# Designing a minibinder for a Bacteroidota membrane metalloprotease

The starting design is a 63-residue minibinder with two helices and a short C-terminal strand, modelled against a membrane metalloprotease from Bacteroidota. All structures and effects on binding described here are computed predictions, not laboratory measurements.

Target sequence: MKKCIKYFLLISLLIVSCQADDDVKQLEQYSHLREVGFSANDILSNNFFETIFLEVLYVEGSKPNDESLNNLKSFILERTFKSNITIQTRLIDIQTASSYTTDNIRSIEDDYRTKFSSEKEIAIFILFINGTSSKSAEDSVVLGTSYRNTSFVIFEETLSSFSDNFEPNRILMESTVLRHEFSHLLGLVNLGTPMVEDHQDIENGAHCIVEDCLMFNQIEKSNGRWNFFNQDKIPQLDAFCIEDLKANGGR

Starting design: RRRRRRLRRFLQRILQRLQRKLDDADDDDDDDFKDRIRGIIRLVQRFQRRLDGGNDEFYFVFE

This is the structural model for those sequences.
């Protein structure tokens, strides 16, 4: 009798532990507060989430072109097994600044995000903001940043200042940055989606070494590959990047 | 290189456009807007200085 009670209590503890672990995994699967790439399989596959909701916020003067958002939708449908992509855009009124840190951007998401993953739908937060990134350097201008597992920001005022009334098409720039930052959420490169073959540009973080790839760390280089001056197509993922997505539940 | 001349013209066009945005802005109601445009002007001028110094490497980048 004492031995049976002891085994029953052990079985009950194991059952409670399994339920607690399952509850934690389910909470994290819906969480938008994870690191970049931690939802890569959930975005790529239809194993758990079947659809994507894109919550697109913009500040005054920073509204994205509808064609650019449709180009992102086409990319998602091409590379994932999601059956439907919903896009909603919404104007927000924030305390604006001339430059934003990534922590400033996280605070804006914390205040203004209204769509969260639930049921069979994964929610993605996209912010189009004015001003500049604080990460812009002496030799570089940052156009976009992925900063959470389902979140990225586009510095649209900066982007449009360099694109309007010039050879680079604003829609081409918007589409390229949108697809590039979304690809970070897909875990590229080596940012939550393992590499099938080594192609990471280690000196430039989660980016591809192939200069023609969408995941190269630069859209335009003054002495290199040209998407702004000589390109009429959105850069594509190279074969190494595509094989990584396929191996992680995408296509 | 001939690419350097194209970049110089590109940066000058951008700078002129941004300067017109500043000149067209109202004084008091647009202070935040003016500060943002001045911030972007500083980025363009940074690239111009690199180009004038013989360094023609600068980037539009992702994070």
């Amino acid at each position: 009798m004492k031995k049976c009670i002891k085994y029953f209590l052990l079985i009950s503890l194991l059952i409670v532990s399994c339920q607690a672990d399952d509850d934690v995994k389910q909470l994290e699967q819906y969480s938008h507060l994870r690191e970049v790439g931690f939802s890569a399989n959930d975005i790529l596959s239809n194993n758990f989430f079947e659809t994507i909701f894109l919550e697109v916020l913009y500040v005054e003067g920073s509204k994205p072109n509808d064609e650019s958002l449709n180009n992102l939708k086409s990319f998602i449908l091409e590379r994932t097994f999601k059956s439907n992509i919903t896009i909603q855009t919404r104007l927000i009124d924030i305390q604006t600044a001339s430059s934003y840190t990534t922590d400033n951007i996280r605070s804006i998401e914390d205040d203004y995000r209204t769509k969260f993953s639930s049921e069979k739908e994964i929610a993605i937060f996209i912010l189009f903001i004015n001003g500049t990134s604080s990460k812009s350097a002496e030799d570089s201008v940052v156009l976009g940043t992925s900063y959470r597992n389902t979140s990225f920001v586009i510095f649209e005022e900066t982007l449009s200042s360099f694109s309007d009334n010039f050879e680079p098409n604003r829609i081409l720039m918007e589409s390229t940055v949108l697809r590039h930052e979304f690809s970070h959420l897909l875990g590229l490169v080596n940012l939550g989606t393992p590499m099938v073959e080594d192609h990471q540009d280690i000196e430039n973080g989660a980016h591809c070494i192939v200069e023609d790839c969408l995941m190269f760390n630069q859209i335009e280089k003054s002495n290199g590959r040209w998407n702004f001056f000589n390109q009429d197509k959105i850069p594509q993922l190279d074969a190494f990047c595509i094989e990584d997505l396929k191996a992680n539940g995408g296509r | 290189r001939r690419r350097r001349r194209r970049l110089r013209r590109f940066l000058q066009r951008i700078l002129q456009r941004l300067q017109r945005k500043l000149d067209d802005a109202d004084d008091d109601d647009d202070d935040d807007f003016k500060d943002r445009i001045r911030g972007i002007i500083r980025l363009v001028q940074r690239f111009q200085r690199r180009l004038d110094g013989g360094n023609d490497e600068f980037y539009f980048v992702f994070e």

The binder's first helix touches target Phe162 and the loop around Ser222. Its second helix lies across Glu157, Phe162 and Val141. Its strand pairs with the target backbone at Val141 and Leu143, leading binder Phe62 to target Val177 and His180. Each step mutates the running best, initially this design.

## Step 1

What does D56Q/Y59M do to the loop and strand?

The ranking is essentially unchanged, so the starting design stays. Gln56 keeps the backbone hydrogen bond to target Ser222. Met59 keeps the strand pairing while shifting its packing from target Asp139 to Ser140. Backbone bonds need no particular side chain, which may explain the tolerance.

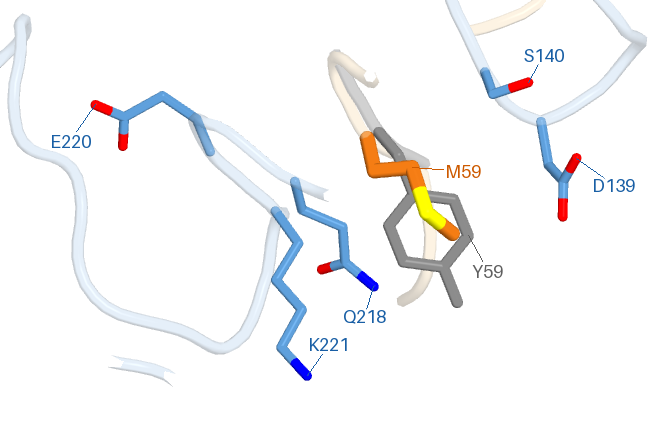
Y59M beside target Asp139, Ser140, Gln218 and Lys221, with the old side chain gray, the new one orange and target residues blue. The close-ups each come from a single predicted structure, whose polar contacts are dashed; only those that persist from model to model count as bonds in the text.

## Step 2

How does F60D/E63I fare at the C-terminal end?

It ranks far lower and is dropped, with no reliable placement on the target. Phe60 packs against target Val141 and Phe162, greasy surroundings that probably suit aspartate poorly. Isoleucine also removes Glu63's negative charge beside target Lys135, so either mutation could contribute.

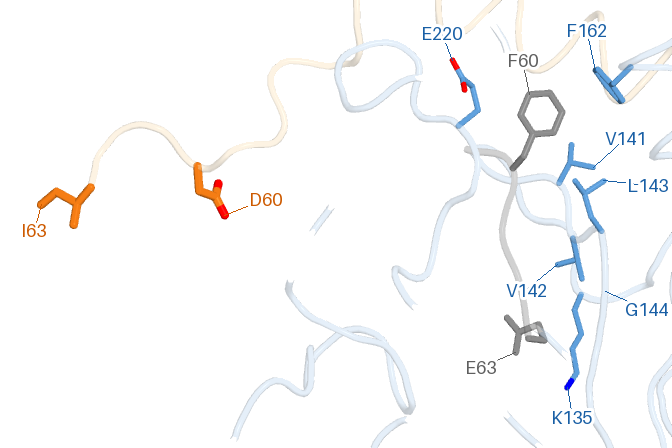
F60D/E63I laid onto the earlier pose, near target Lys135, Val141 and Phe162.

## Step 3

What follows from R3H/R36Y, one mutation in each helix?

The pair is expected to hurt binding and is set aside. Its position on the target is uncertain. Arg3 rests on target Asn223, whereas Arg36 packs around Asn130 and forms a salt bridge with Glu157. Tyrosine cannot supply that charge, making R36Y the likelier cause.

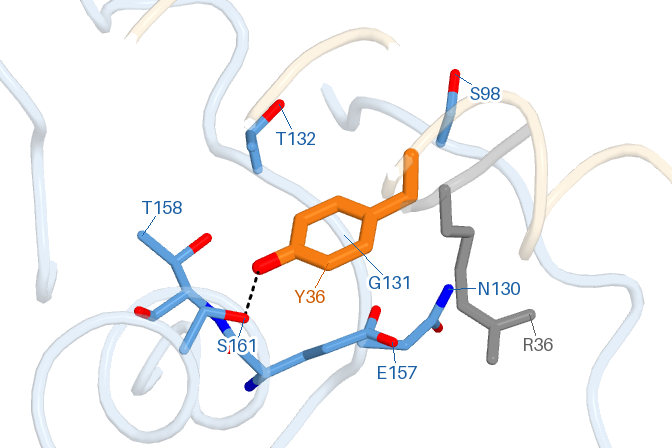
R36Y near target Ser98, Asn130 and Glu157.

## Step 4

What about R3I alone?

It ranks about level with the starting design, which remains the running best. Ile3 packs on target Asn223 as arginine does, though binder Phe58 loses touch with target Asp139. Position 3 apparently needs no charge, which supports suspecting R36Y in step 3.

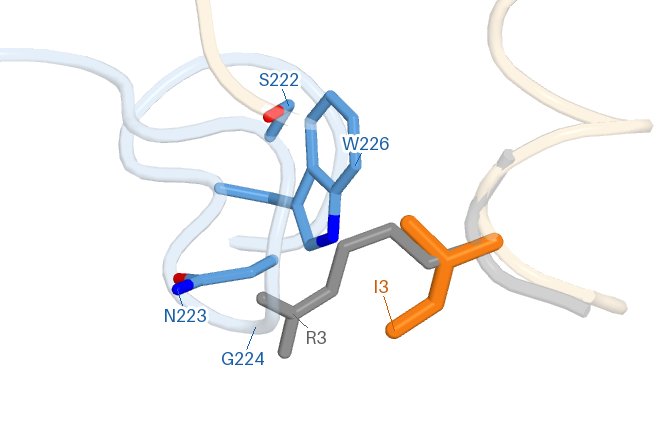
R3I beside target Ser222, Asn223 and Trp226.

## Step 5

How does L7K/R17G in the first helix compare?

It ranks higher and becomes the running best. Leu7's packing on target Ser222 and Trp226 disappears, as does Arg17's hydrogen bond to the Ser161 backbone, and neither replacement makes steady contact. Elsewhere, binder Ile14 gains target Asp164 and binder Phe62 gains Leu143 and His207, while the binder's loop loses backbone bonds to Ser222. The binder may settle differently, but the contacts give no clear explanation.

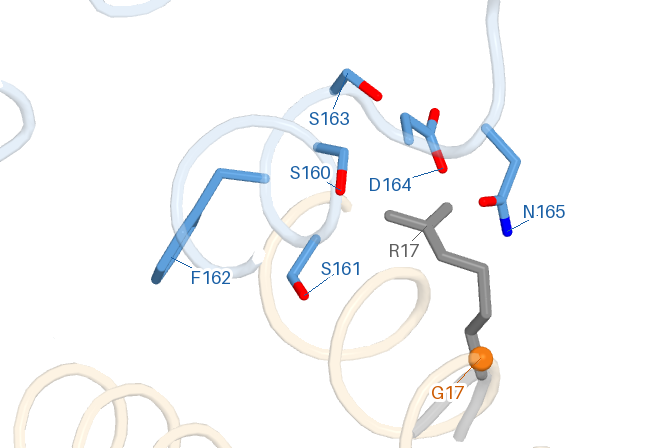
R17G near target Ser161, Phe162 and Asp164.

## Step 6

What happens with I40A/R50E in the second helix?

This pair is expected to hurt badly and is discarded, with no dependable pose. Alanine offers less bulk than Ile40 to pack against target Glu157 and Ser161. Glutamate reverses Arg50's charge beside target Asp139. Lost packing, repulsion or both could be responsible.

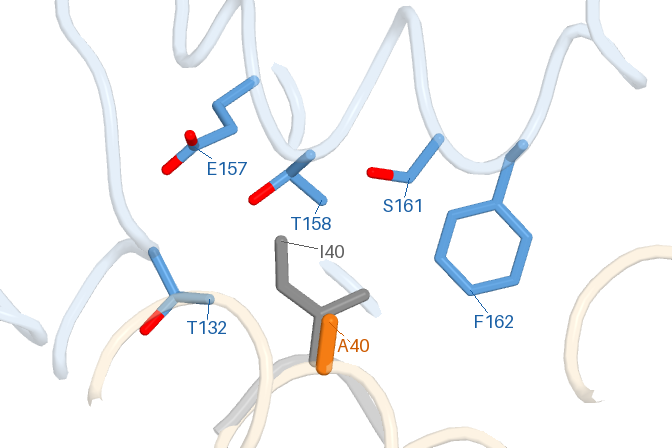
I40A laid onto the earlier pose, near target Glu157, Ser161 and Phe162.

## Step 7

Where does K7S/I14Q leave the first helix?

The design ranks much lower, so the running best stands. Ser7 only grazes target Ser222 and Trp226, where Lys7 has no steady contact. Gln14 keeps Ile14's contact with Phe162 but loses Asp164, and binder Phe62 gives up its gains from step 5. Polar glutamine may be a poorer partner for Phe162, though its effect is not isolated.

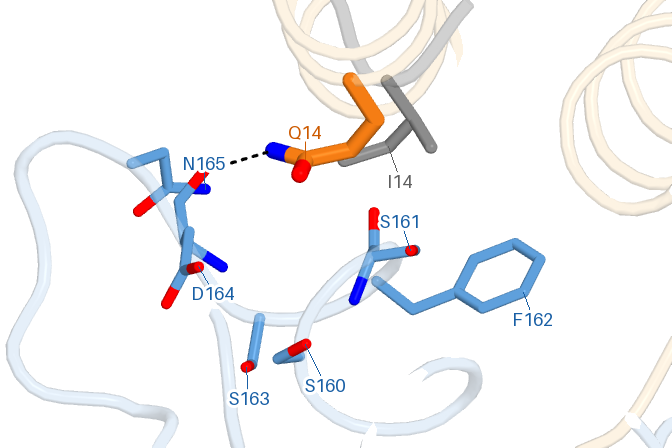
I14Q beside target Phe162 and Asp164.

## Step 8

What is the effect of F10L/F60K?

It ranks far below the running best and is rejected, lacking a trustworthy pose. Phe10 packs on target Phe162 and Phe229, while Phe60 now sits among Val141, Leu143, Phe162 and Trp226. Leucine shrinks the first contact, and lysine would bring charge into the second, plausibly the greater cost.

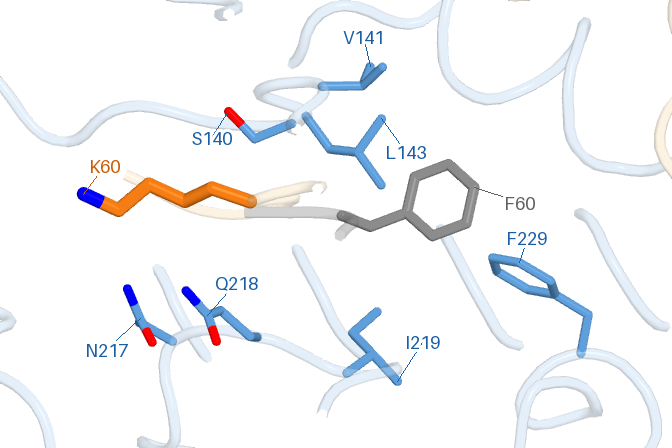
F60K laid onto the earlier pose, near target Val141, Leu143 and Ile219.

## Step 9

How does F60Y/E63R turn out?

It too is expected to hurt greatly and is not kept. No convincing pose emerges. Tyrosine adds a hydroxyl to Phe60's nonpolar site, and arginine replaces Glu63's salt bridge to target Lys135 with a like charge. Either could account for the drop.

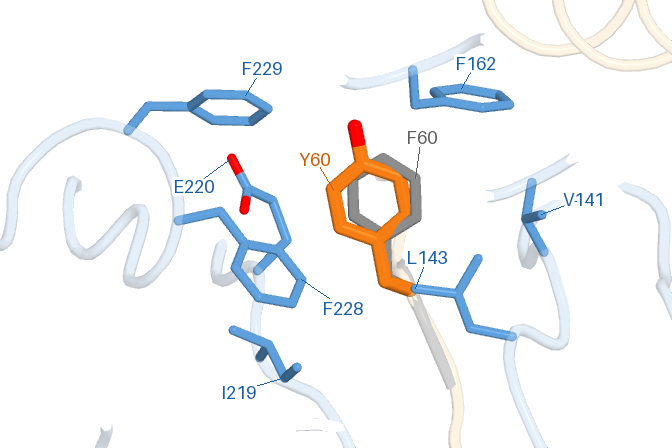
F60Y among target Val141, Leu143, Phe162 and Ile219.

## Step 10

What comes of V44A/F62M, in the second helix and just past the strand?

The pair is expected to help and is carried forward. Ala44 still packs on target Phe162. Met62 loses Phe62's contact with Leu143 but keeps Thr176, Val177, His180 and Ile219, and gains backbone hydrogen bonds to His180 and Asn217. Flexible methionine may let the backbone seat better, although V44A could share the credit.

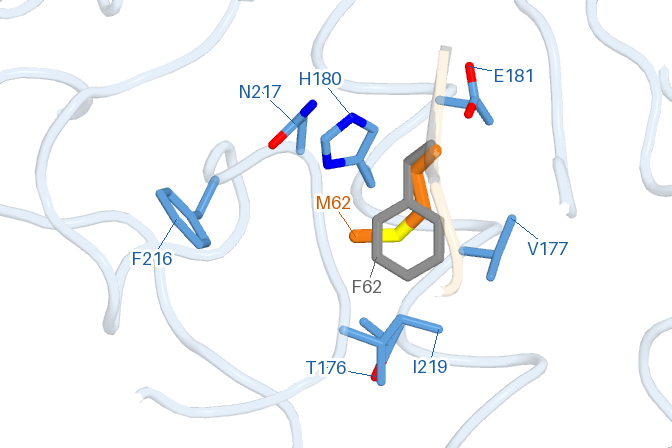
F62M among target Thr176, Val177, His180 and Ile219.

## Step 11

Does L43I/V61L change the ranking?

Yes, it ranks higher and takes over as the running best. Ile43 keeps target Val141 but loses Thr132 in this model. Leu61 preserves the strand pairing and extends its packing from Ser140 to Val142 and Gln218, so its greater reach may be what helps. Binder Arg46 also gains a hydrogen bond to the target's Glu138 backbone, while Met62 loses its bond to His180.

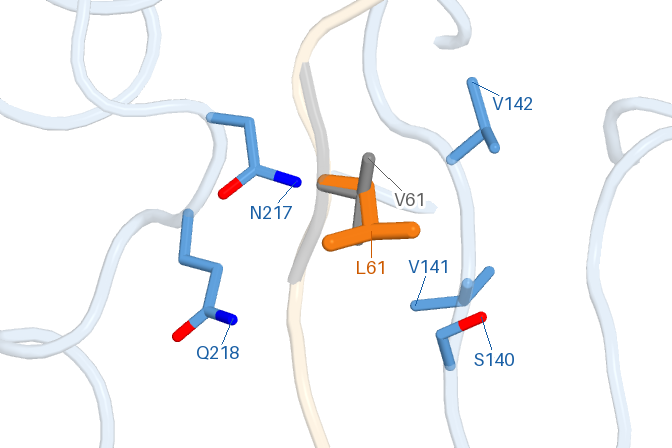
V61L beside target Ser140, Val142 and Gln218.

## Step 12

What does G17K/M62K do?

It ranks far lower, with an uncertain pose, and is abandoned. Gly17 has no steady target contact to lose, whereas Met62 packs against target Val177 and Ile219. Lysine is similarly long and flexible, but its charge probably suits that site poorly.

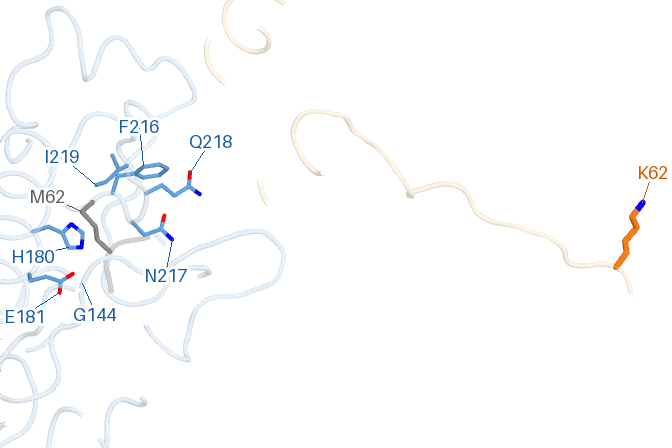
M62K laid onto the earlier pose, near target His180, Asn217 and Ile219.

## Step 13

And F60I/M62K?

This combination is also expected to hurt severely, so the running best holds. The binder again has no reliable placement. Isoleucine stays hydrophobic but lacks Phe60's broad ring against target Val141, Leu143 and Phe162. Since M62K recurs, the result cannot show whether isoleucine alone is tolerated.

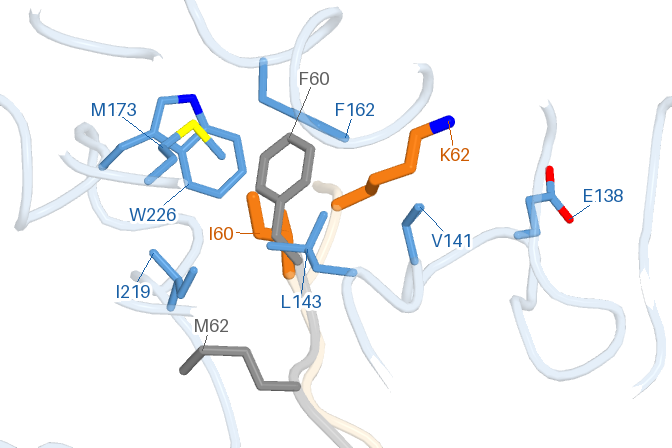
F60I/M62K, with target Val141, Leu143, Phe162 and Ile219.

## Step 14

How does the strand respond to F60S/L61K?

The variant ranks much lower and is left behind, although the strand pairing survives. Ser60 touches target Leu143 and Ile219 but loses Val141 and Phe162, and Lys61 loses Gln218. Binder Ile40 and Ala44 also part from Phe162, suggesting that Phe60 helps organize a shared hydrophobic cluster.

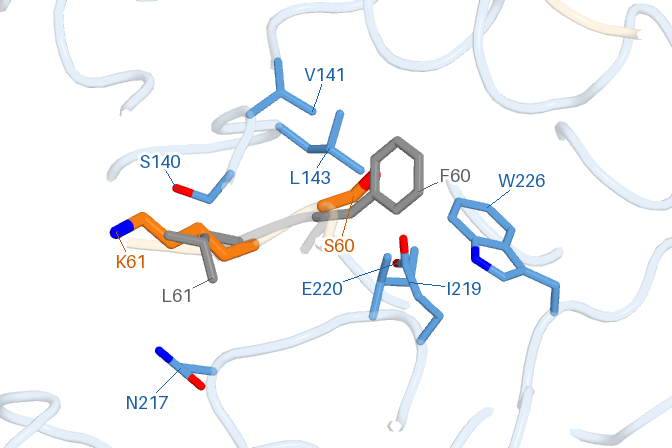
F60S/L61K near target Ser140, Val141, Leu143 and Ile219.

## Step 15

What does F33A do in the second helix?

It is expected to help and becomes the running best. Phe33 only brushes target Glu157, and Ala33 makes no steady contact. The gain belongs to this mutation, but the contacts do not explain it. Alanine may favor the helix or remove an awkward ring beside an acidic residue.

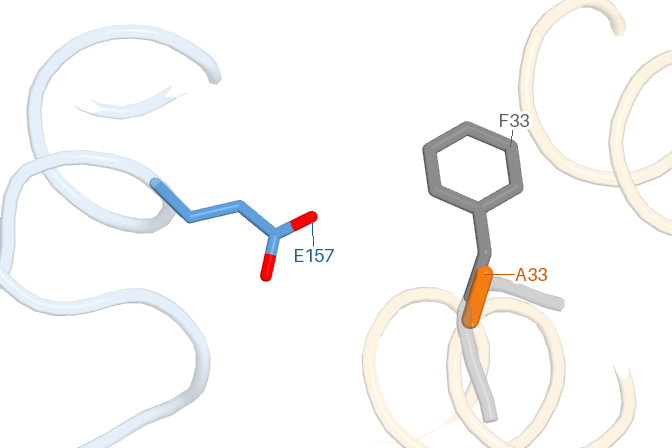
F33A near target Glu157.

## The final design

The best design overall carries L7K/R17G/F33A/L43I/V44A/V61L/F62M. It ranks far higher than the start, and its interface is predicted with confidence.

Final design: RRRRRRKRRFLQRILQGLQRKLDDADDDDDDDAKDRIRGIIRIAQRFQRRLDGGNDEFYFLME

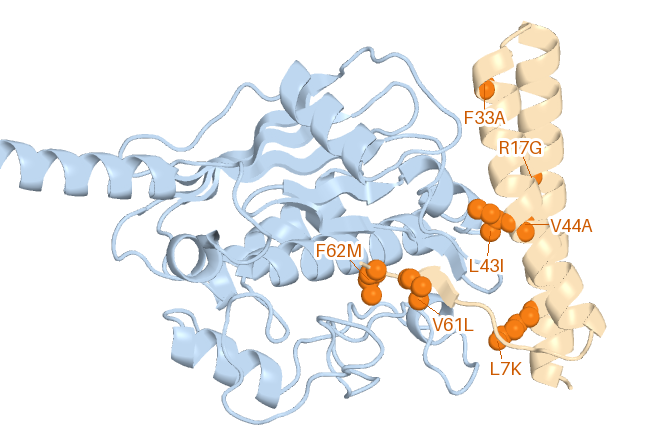
The final complex, with the target pale blue, the binder pale orange and side chains that differ from the start as orange spheres.

## What this target wants

The predictions favor a binder strand paired with target Val141 and Leu143, with Phe60 packed against those residues and Phe162. Binder Phe10, Ile14, Ile40, Ile43 and Ala44 complete the nonpolar cluster around Phe162. The favored design has leucine at position 61, reaching target Val142, and uncharged, flexible methionine at 62, against Val177 and Ile219.

Around this core, the predictions favor binder Arg36 by target Glu157, Arg50 by Asp139 and Glu63 at the C-terminus. The final model also pairs binder Arg13 with target Asp164. Positions 3, 56 and 59 tolerate the substitutions tried, and alanine outranks phenylalanine at 33.

The changes to avoid appear to be replacing Phe60, putting lysine at 62, making position 14 polar, shrinking Ile40 and removing complementary charges. Each was tested alongside another mutation, so these warnings remain inferences.